Substitutions in a minibinder against a DUF3168 protein

The target is a DUF3168 domain-containing protein from Bacillales.

Target sequence: MSLVFGALQKAILDRLRSDVAVTSLLNQEKNTKGIYDYVTESTVYPYIVIGEPRVDAFSVKTEDVKDYSVTLHIWSNYKGNSEVYKILSAIYESLKYKLKISGYTTVKTSCNDTRVFTDIDGIHRHGVFTLKISLQKEK

Starting minibinder sequence: GINEKDLERLSEEEIIENARIWRKPFKRFIREAESPKDAREAYEAGISILRSMDPRTEEAKKVYRESMSELKKAAEEAIKKLQ

A model of the two together, with the target as the first chain:
């Protein structure tokens, strides 16, 4: 299970970091290109954080096919929603093509939910994008 | 795009399902907008995403046209209410 989570997280990270339409909307740190698996309070806006993948216990279909979800978090300090909307759009445009996950065949891809929250300061925005993906383990 | 020629496209069935799922949050963003400008920005983002899905079958195109029409109606209602 930890091997597939790592492979899934890496596939998402690599796809988004390789997509100029996404990275051009984010902070321009050299190595991360604005996309992280964890951040600190000093991380420069805007950025994307890739959450840890989870397997959906209620979606087990066959022994070889399992459903996974990954939540992406978008953080913005633009006063208004438009920056988060643009980043959400770019994420979807990047992920509308199947990901390649080593050792697995991608059976189905969907986004489940997208939300935007305003922080209590009325300035910061937190976007949430949930990717759902069904993977079949290869022999 | 940089890697588009090497990428495997989602099936038309997946595209239709995604359109049905995706339009819901943008309808919500439009309806919850605090200004006409915010409503138009939410609408434009939702339309951009729907257009980028590039449906190929007439069934998928119909679902996308209906979804775009739903976002347009939501935007018109939200802007009128906010004025």
């Amino acid at each position: 299970m930890s091997l597939v989570f790592g492979a899934l997280q890496k596939a998402i990270l690599d796809r988004l970091r390789s997509d100029v339409a996404v990275t051009s909307l984010l902070n321009q740190e050299k190595n991360t290109k604005g996309i992280y698996d964890y951040v600190t309070e000093s991380t420069v806006y805007p950025y994307i954080v890739i959450g840890e993948p989870r397997v959906d216990a209620f979606s087990v279909k066959t022994e070889d096919v399992k459903d996974y979800s990954v939540t992406l978090h978008i953080w913005s300090n633009y006063k208004g929603n438009s920056e988060v909307y643009k980043i959400l759009s770019a994420i979807y445009e990047s992920l509308k093509y199947k990901l390649k996950i080593s050792g697995y065949t991608t059976v189905k891809t969907s986004c489940n939910d997208t939300r935007v929250f305003t922080d209590i300061d009325g300035i910061h925005r937190h976007g949430v994008f949930t990717l759902k993906i069904s993977l079949q383990k290869e022999k | 795009g940089i890697n588009e020629k090497d990428l495997e496209r989602l099936s038309e069935e997946e595209i239709i399902e995604n359109a049905r799922i995706w339009r819901k949050p943008f309808k919500r963003f439009i309806r919850e907008a605090e200004s006409p400008k915010d409503a138009r920005e939410a609408y434009e983002a939702g339309i951009s995403i729907l257009r980028s899905m590039d449906p190929r079958t007439e069934e998928a195109k119909k679902v996308y046209r209906e979804s775009m029409s739903e976002l347009k109606k939501a935007a018109e209602e939200a802007i009128k209410k906010l004025q």

All structures and effects on binding described here come from computation, not from experiment.

The first design carries I2→V, in the binder's N-terminal loop, and ranks better than the start. The starting binder cannot be placed reliably on the target, so there are no old contacts to compare. V2 rests against target D19, although that hardly explains why a slightly smaller side chain is preferred. This design becomes the reference, the best so far, on which new substitutions are made and judged.

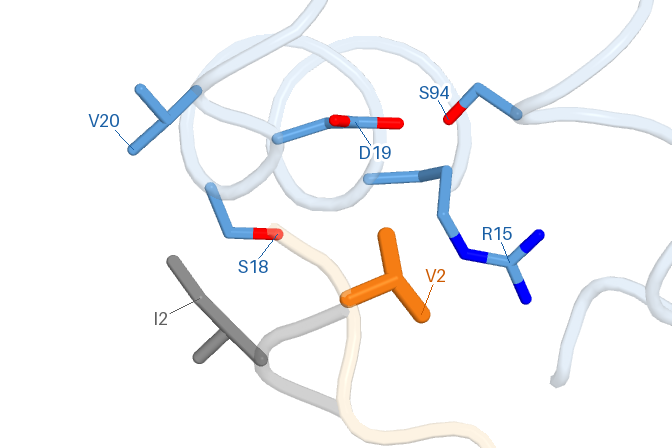
I2→V near target R15, S18 and D19, with the old side chain in gray, the new one in orange and target residues in blue. Throughout, dashed lines are the polar contacts of just the one model drawn; a bond that most other predictions lack is treated as absent in the text.

F29→Y/A45→K/S52→A gives a far poorer predicted binder. In the reference, F29 on helix 1 lies against target Y85, T114, R115 and V116. On helix 2, A45 meets target Y85, while S52 touches target E93 and makes a backbone hydrogen bond to K96. The variant has no dependable pose. An added hydroxyl or a long lysine might crowd the area around Y85, but the effects cannot be separated.

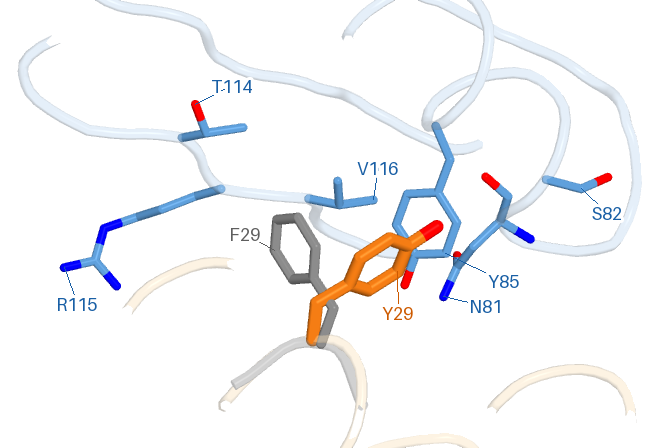
F29→Y overlaid on the earlier pose, with target Y85, T114, R115 and V116.

With K5→F in the loop, the design ranks far lower. K5 has no lasting contact with the target, yet replacing it with phenylalanine leaves the binder's placement uncertain. The contacts do not explain this result, and the reference stands.

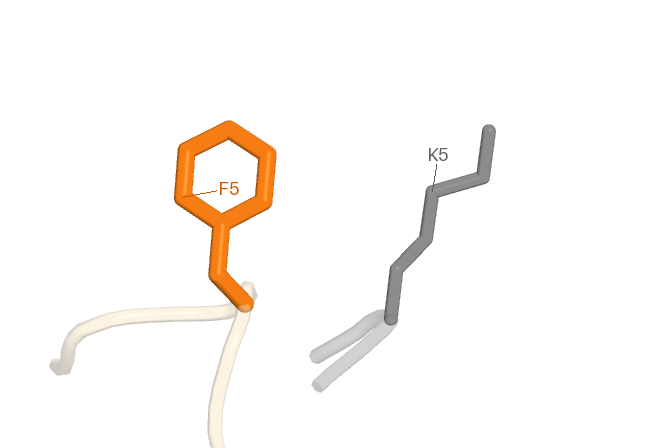
K5→F overlaid on the earlier pose, with no target residue near enough to draw.

E8→N, further along the loop, is expected to hurt. E8 pairs its backbone with that of target K98, lies against that lysine and forms a salt bridge with it. Asparagine keeps the backbone hydrogen bond and touches target Y97, but has no charge for the salt bridge. Binder L7 and R9 also leave Y97. The charge pair plausibly helps seat this stretch of loop.

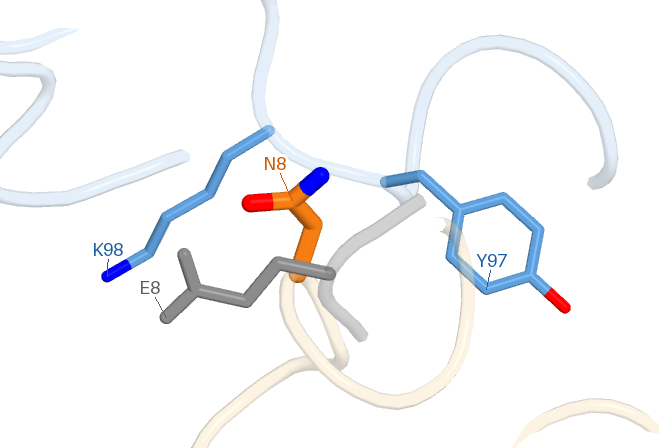
E8→N beside target Y97 and K98.

N18→E, on helix 1, makes the design far less likely to bind, by the model. N18 sits against target Y92 and S110 and hydrogen bonds to the backbone of C111, whereas the variant finds no reliable pose. An asparagine amide can donate a hydrogen bond and a glutamate carboxylate cannot, so the substitution may both break that bond and put a charge where it is poorly accommodated.

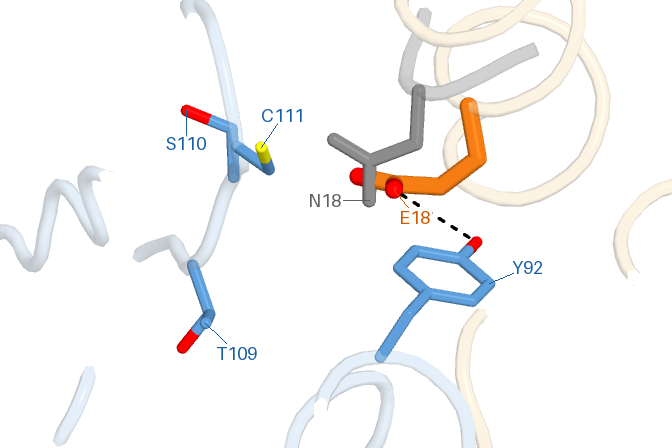
N18→E among target Y92, T109, S110 and C111.

The design with D38→E on helix 2 ranks worse. D38 only grazes target Y85, while the longer glutamate reaches target N81 and makes a hydrogen bond. Elsewhere, binder R28 loses its salt bridge with target D113 and its packing against R115. The new bond apparently does not repay those losses, which shows why a substitution has to be judged across the whole interface.

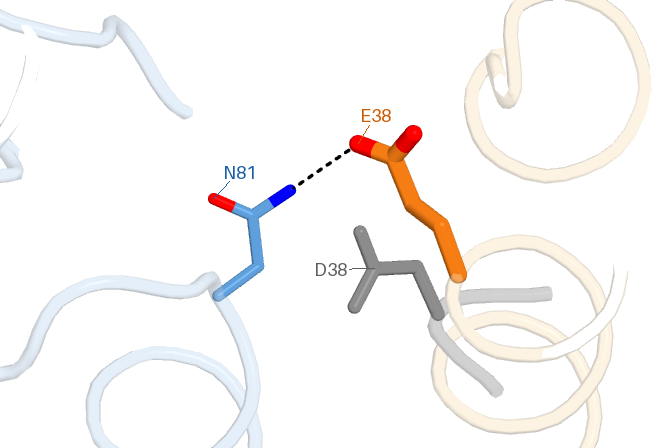
D38→E beside target N81.

N18→Q ranks lower than the reference. Glutamine keeps the amide and adds a methylene, yet the contacts of N18 with target Y92, S110 and C111 give way to an uncertain pose. Since glutamine and glutamate are both longer than asparagine, reach probably matters here, and charge may account for the larger penalty with glutamate. N18 stays.

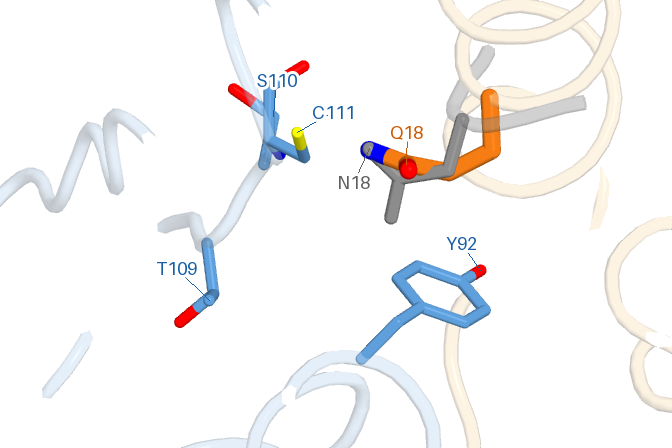
N18→Q with target Y92, T109, S110 and C111.

Combining V2→F/L7→I/F29→L produces a design that ranks far worse. In the reference, V2 touches target D19, L7 touches target Y97, and F29 covers the target patch from Y85 across to V116. All the replacements are hydrophobic, but the binder can no longer be placed with confidence. Size and shape therefore seem to matter at one or more of these sites, though the design does not reveal which.

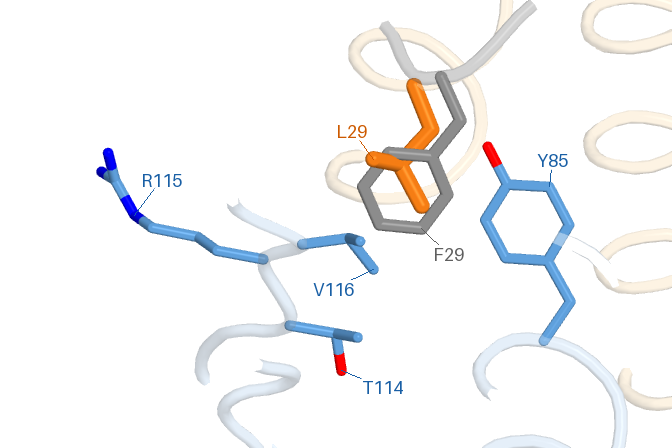
F29→L with target Y85, T114, R115 and V116.

I21→T on helix 1 yields a poorer predicted binder. Isoleucine lies against C111 and N112 on a target strand, while the smaller, more polar threonine only brushes N112. The backbone hydrogen bond between binder L10 and target K96 also disappears, as does the packing of binder R28 against target R115. Nonpolar bulk at position 21 probably helps settle the helix on the strand.

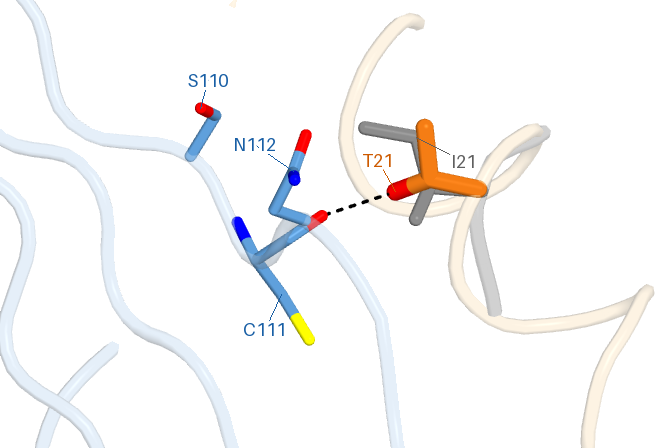
I21→T beside target S110, C111 and N112.

With K5→F/I16→V/F26→W, the design ranks far higher and becomes the reference. Positions 5 and 16 make no stable target contact before or after. F26 on helix 1 makes none either, but the larger tryptophan reaches target Y85 and L88. Binder S48 gains a hydrogen bond to target E93, while binder W22, P25 and R28 lose packing against target C111, T114 and R115, respectively.

The reach of the indole ring is a tempting explanation, but W26 is not tested alone and cannot be given the credit. Notice also that K5→F ranks far lower by itself, yet is carried forward in this combination.

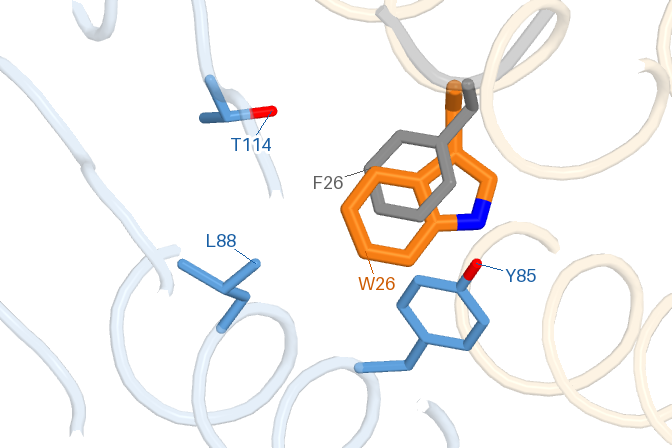
F26→W with target Y85, L88 and T114.

L7→E in the loop is expected to hurt badly. Leucine rests against target R15 and Y97, whereas glutamate holds no steady contact, even with that arginine. Binder V2 also leaves target D19, and binder E4 loses its hold on Y97. L7 thus appears to be a hydrophobic anchor for the beginning of the chain, and it is retained.

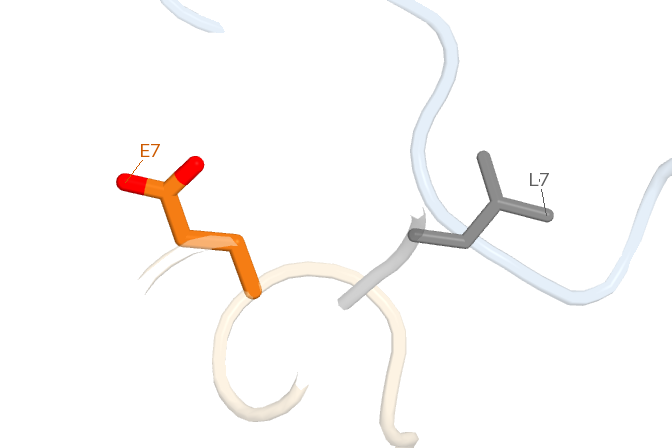
L7→E with the old binder overlaid on the new pose and no target residue near enough to draw.

E4→L makes the design more likely to bind, by the model. Glutamate both touches target Y97 and hydrogen bonds to it, while leucine keeps only the packing. Binder W26 also loses contact with target Y85. A nonpolar neighbor may suit the tyrosine ring better than a charged one, whose hydrogen bond must compete with water. L4 joins the reference.

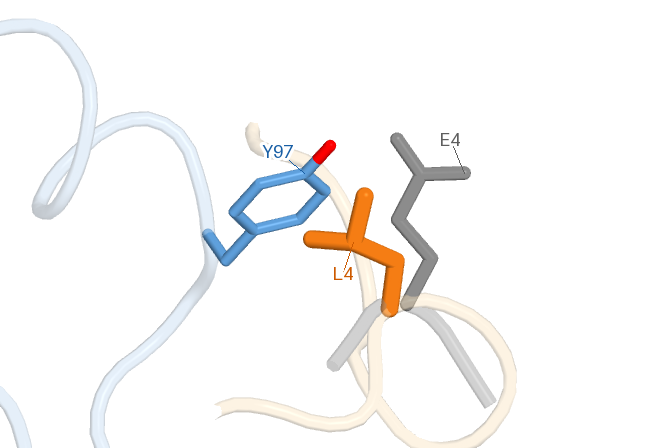
E4→L beside target Y97.

On helix 1, P25→S ranks worse. Proline makes only glancing contact with target D113 and T114, while serine hydrogen bonds to D113 and to the backbone of T114. Binder L7, L10 and N18 gain packing, but on helix 2, S48 loses its bond to target E93 and M53 leaves target K96. One reading is that engaging the strand here shifts the binder at the expense of helix 2.

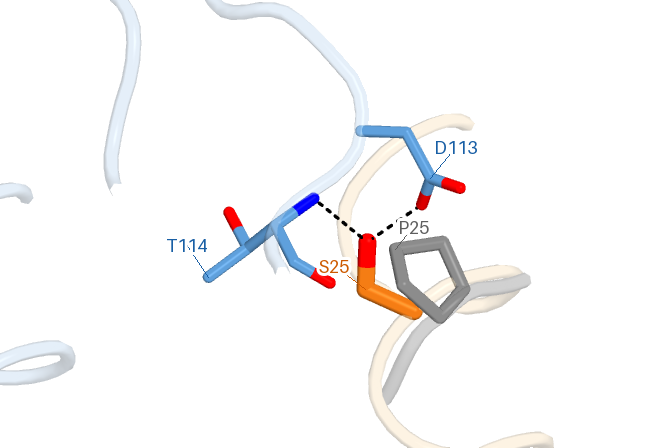
P25→S beside target D113 and T114.

E41→D on helix 2 gives a better predicted binder and is carried forward. Both acids touch target S82 and hydrogen bond to it, and elsewhere binder E14 loses its packing against target K108. The shorter aspartate may make the same bond while giving up less flexibility, but the contacts themselves offer no clear explanation.

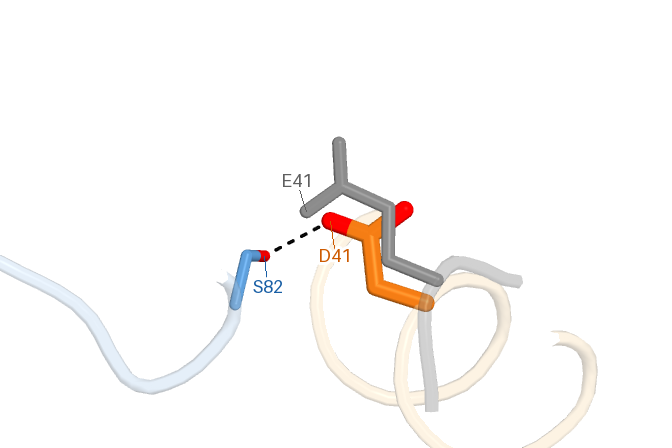
E41→D beside target S82.

The design carrying L7→E/N18→E/P25→Y ranks far lower. In the reference, L7 lies against target Y97, N18 touches target S110 and bonds to the backbone of T109, and P25 rests on target T114. No trustworthy pose remains after the change. Each glutamate substitution ranks far lower alone in an earlier design, so this result says little about the tyrosine.

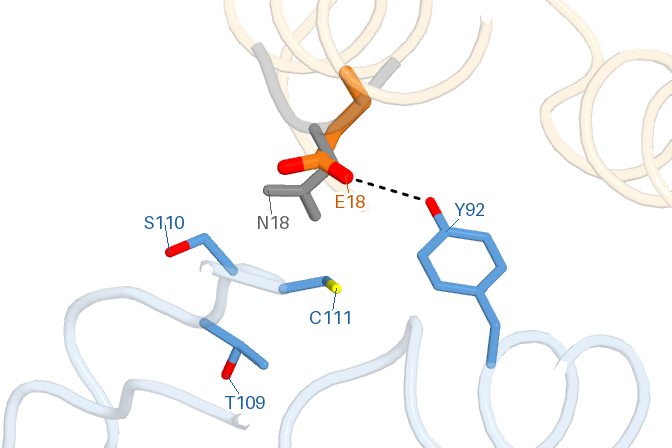
N18→E in the combined design, with target Y92, T109, S110 and C111.

After D41→N, the design is far less likely to bind, by the model. Asparagine is about the size of aspartate and still touches target S82, but the hydrogen bond is gone. Binder L4 also leaves target Y97, although binder N18 and W22 gain hydrogen bonds to target S110 and the C111 backbone. Both acids at position 41 bond to S82, suggesting that this serine favors a carboxylate, a stronger acceptor than an amide.

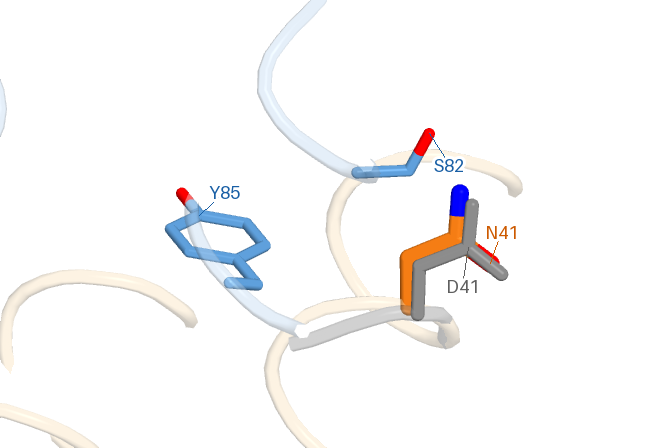
D41→N with target S82 and Y85.

D38→T/D41→E/A45→K, all on helix 2, ranks far worse. In the reference, D38 skims target N81, S82 and Y85, D41 bonds to S82, and A45 sits against Y85 with a backbone hydrogen bond to target S89. The variant cannot be placed reliably. D41→E undoes an earlier gain, and both designs containing K45 lose their pose, which hints at too little room for lysine without isolating it as the cause.

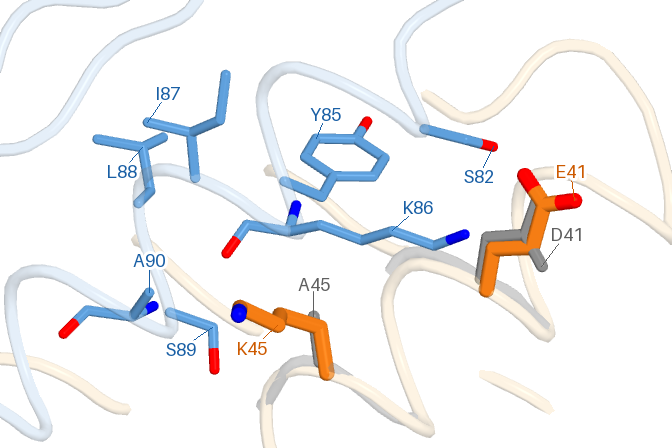
A45→K and D41→E overlaid on the earlier pose, with target S82, Y85, K86 and S89.

P25→Y by itself makes a far poorer predicted binder. Where proline touches target T114, tyrosine lies against both D113 and T114 and hydrogen bonds to D113. The distant loop rearranges: binder V2 gains a backbone bond with target S18, but R9 leaves target Y97 and L10 loses its backbone bond with target K96. As with serine, a bond to D113 comes with losses elsewhere, so proline may matter chiefly for the shape it gives helix 1.

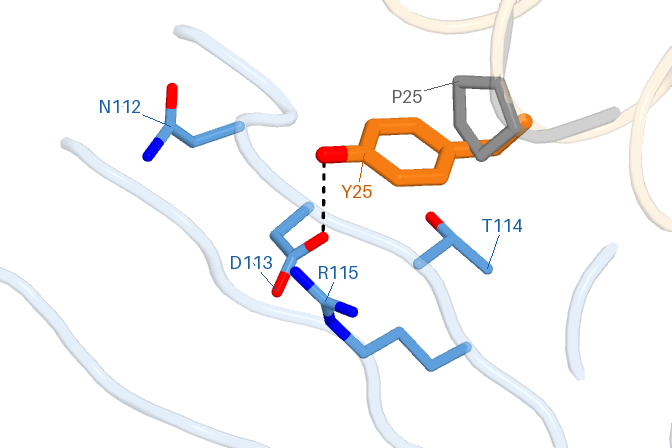
P25→Y with target N112, D113, T114 and R115.

The best design overall is the reference established by E41→D. It carries I2→V/E4→L/K5→F/I16→V/F26→W/E41→D, ranks far better than the start and has a confidently predicted interface.

Final sequence: GVNLFDLERLSEEEIVENARIWRKPWKRFIREAESPKDARDAYEAGISILRSMDPRTEEAKKVYRESMSELKKAAEEAIKKLQ

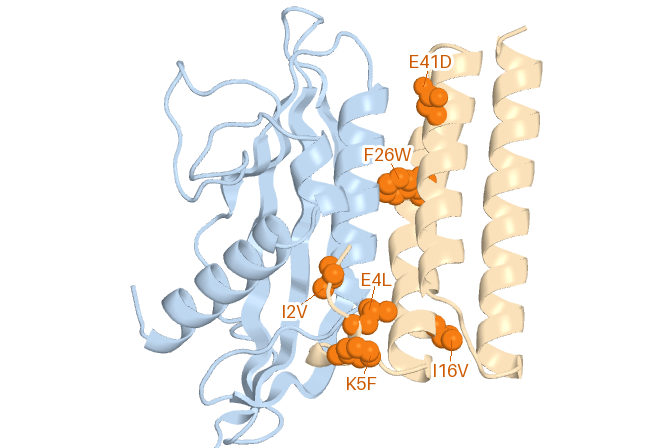
The whole final complex, with the target in pale blue, the binder in pale orange and side chains that differ from the start as orange spheres.

Against this target, the predictions favor a binder loop that combines nonpolar packing with backbone pairing. Leucines at positions 4 and 7 lie against target Y97, and valine at position 2 meets target D19. Binder E8 and L10 pair their backbones with target K98 and K96, and the acid at position 8 adds a salt bridge to K98.

On helix 1, they favor a short amide at position 18 to bond to the target strand's backbone, nonpolar bulk at 21 against target N112, and proline at 25. The best design also sets aromatic W22, W26 and F29 over the target surface formed by Y85, L88, Y92 and V116, though their separate contributions are untested. On helix 2, the preference is for an acid at 41, ideally aspartate, facing target S82, and probably a small residue at 45 against target Y85.

The predictions disfavor glutamate at binder positions 7 and 38, longer side chains at 18, threonine at 21, and a neutral amide in place of the acid at 8 or 41. They also disfavor exchanging P25 for serine or tyrosine, where a new local hydrogen bond comes with lost contacts elsewhere in the interface.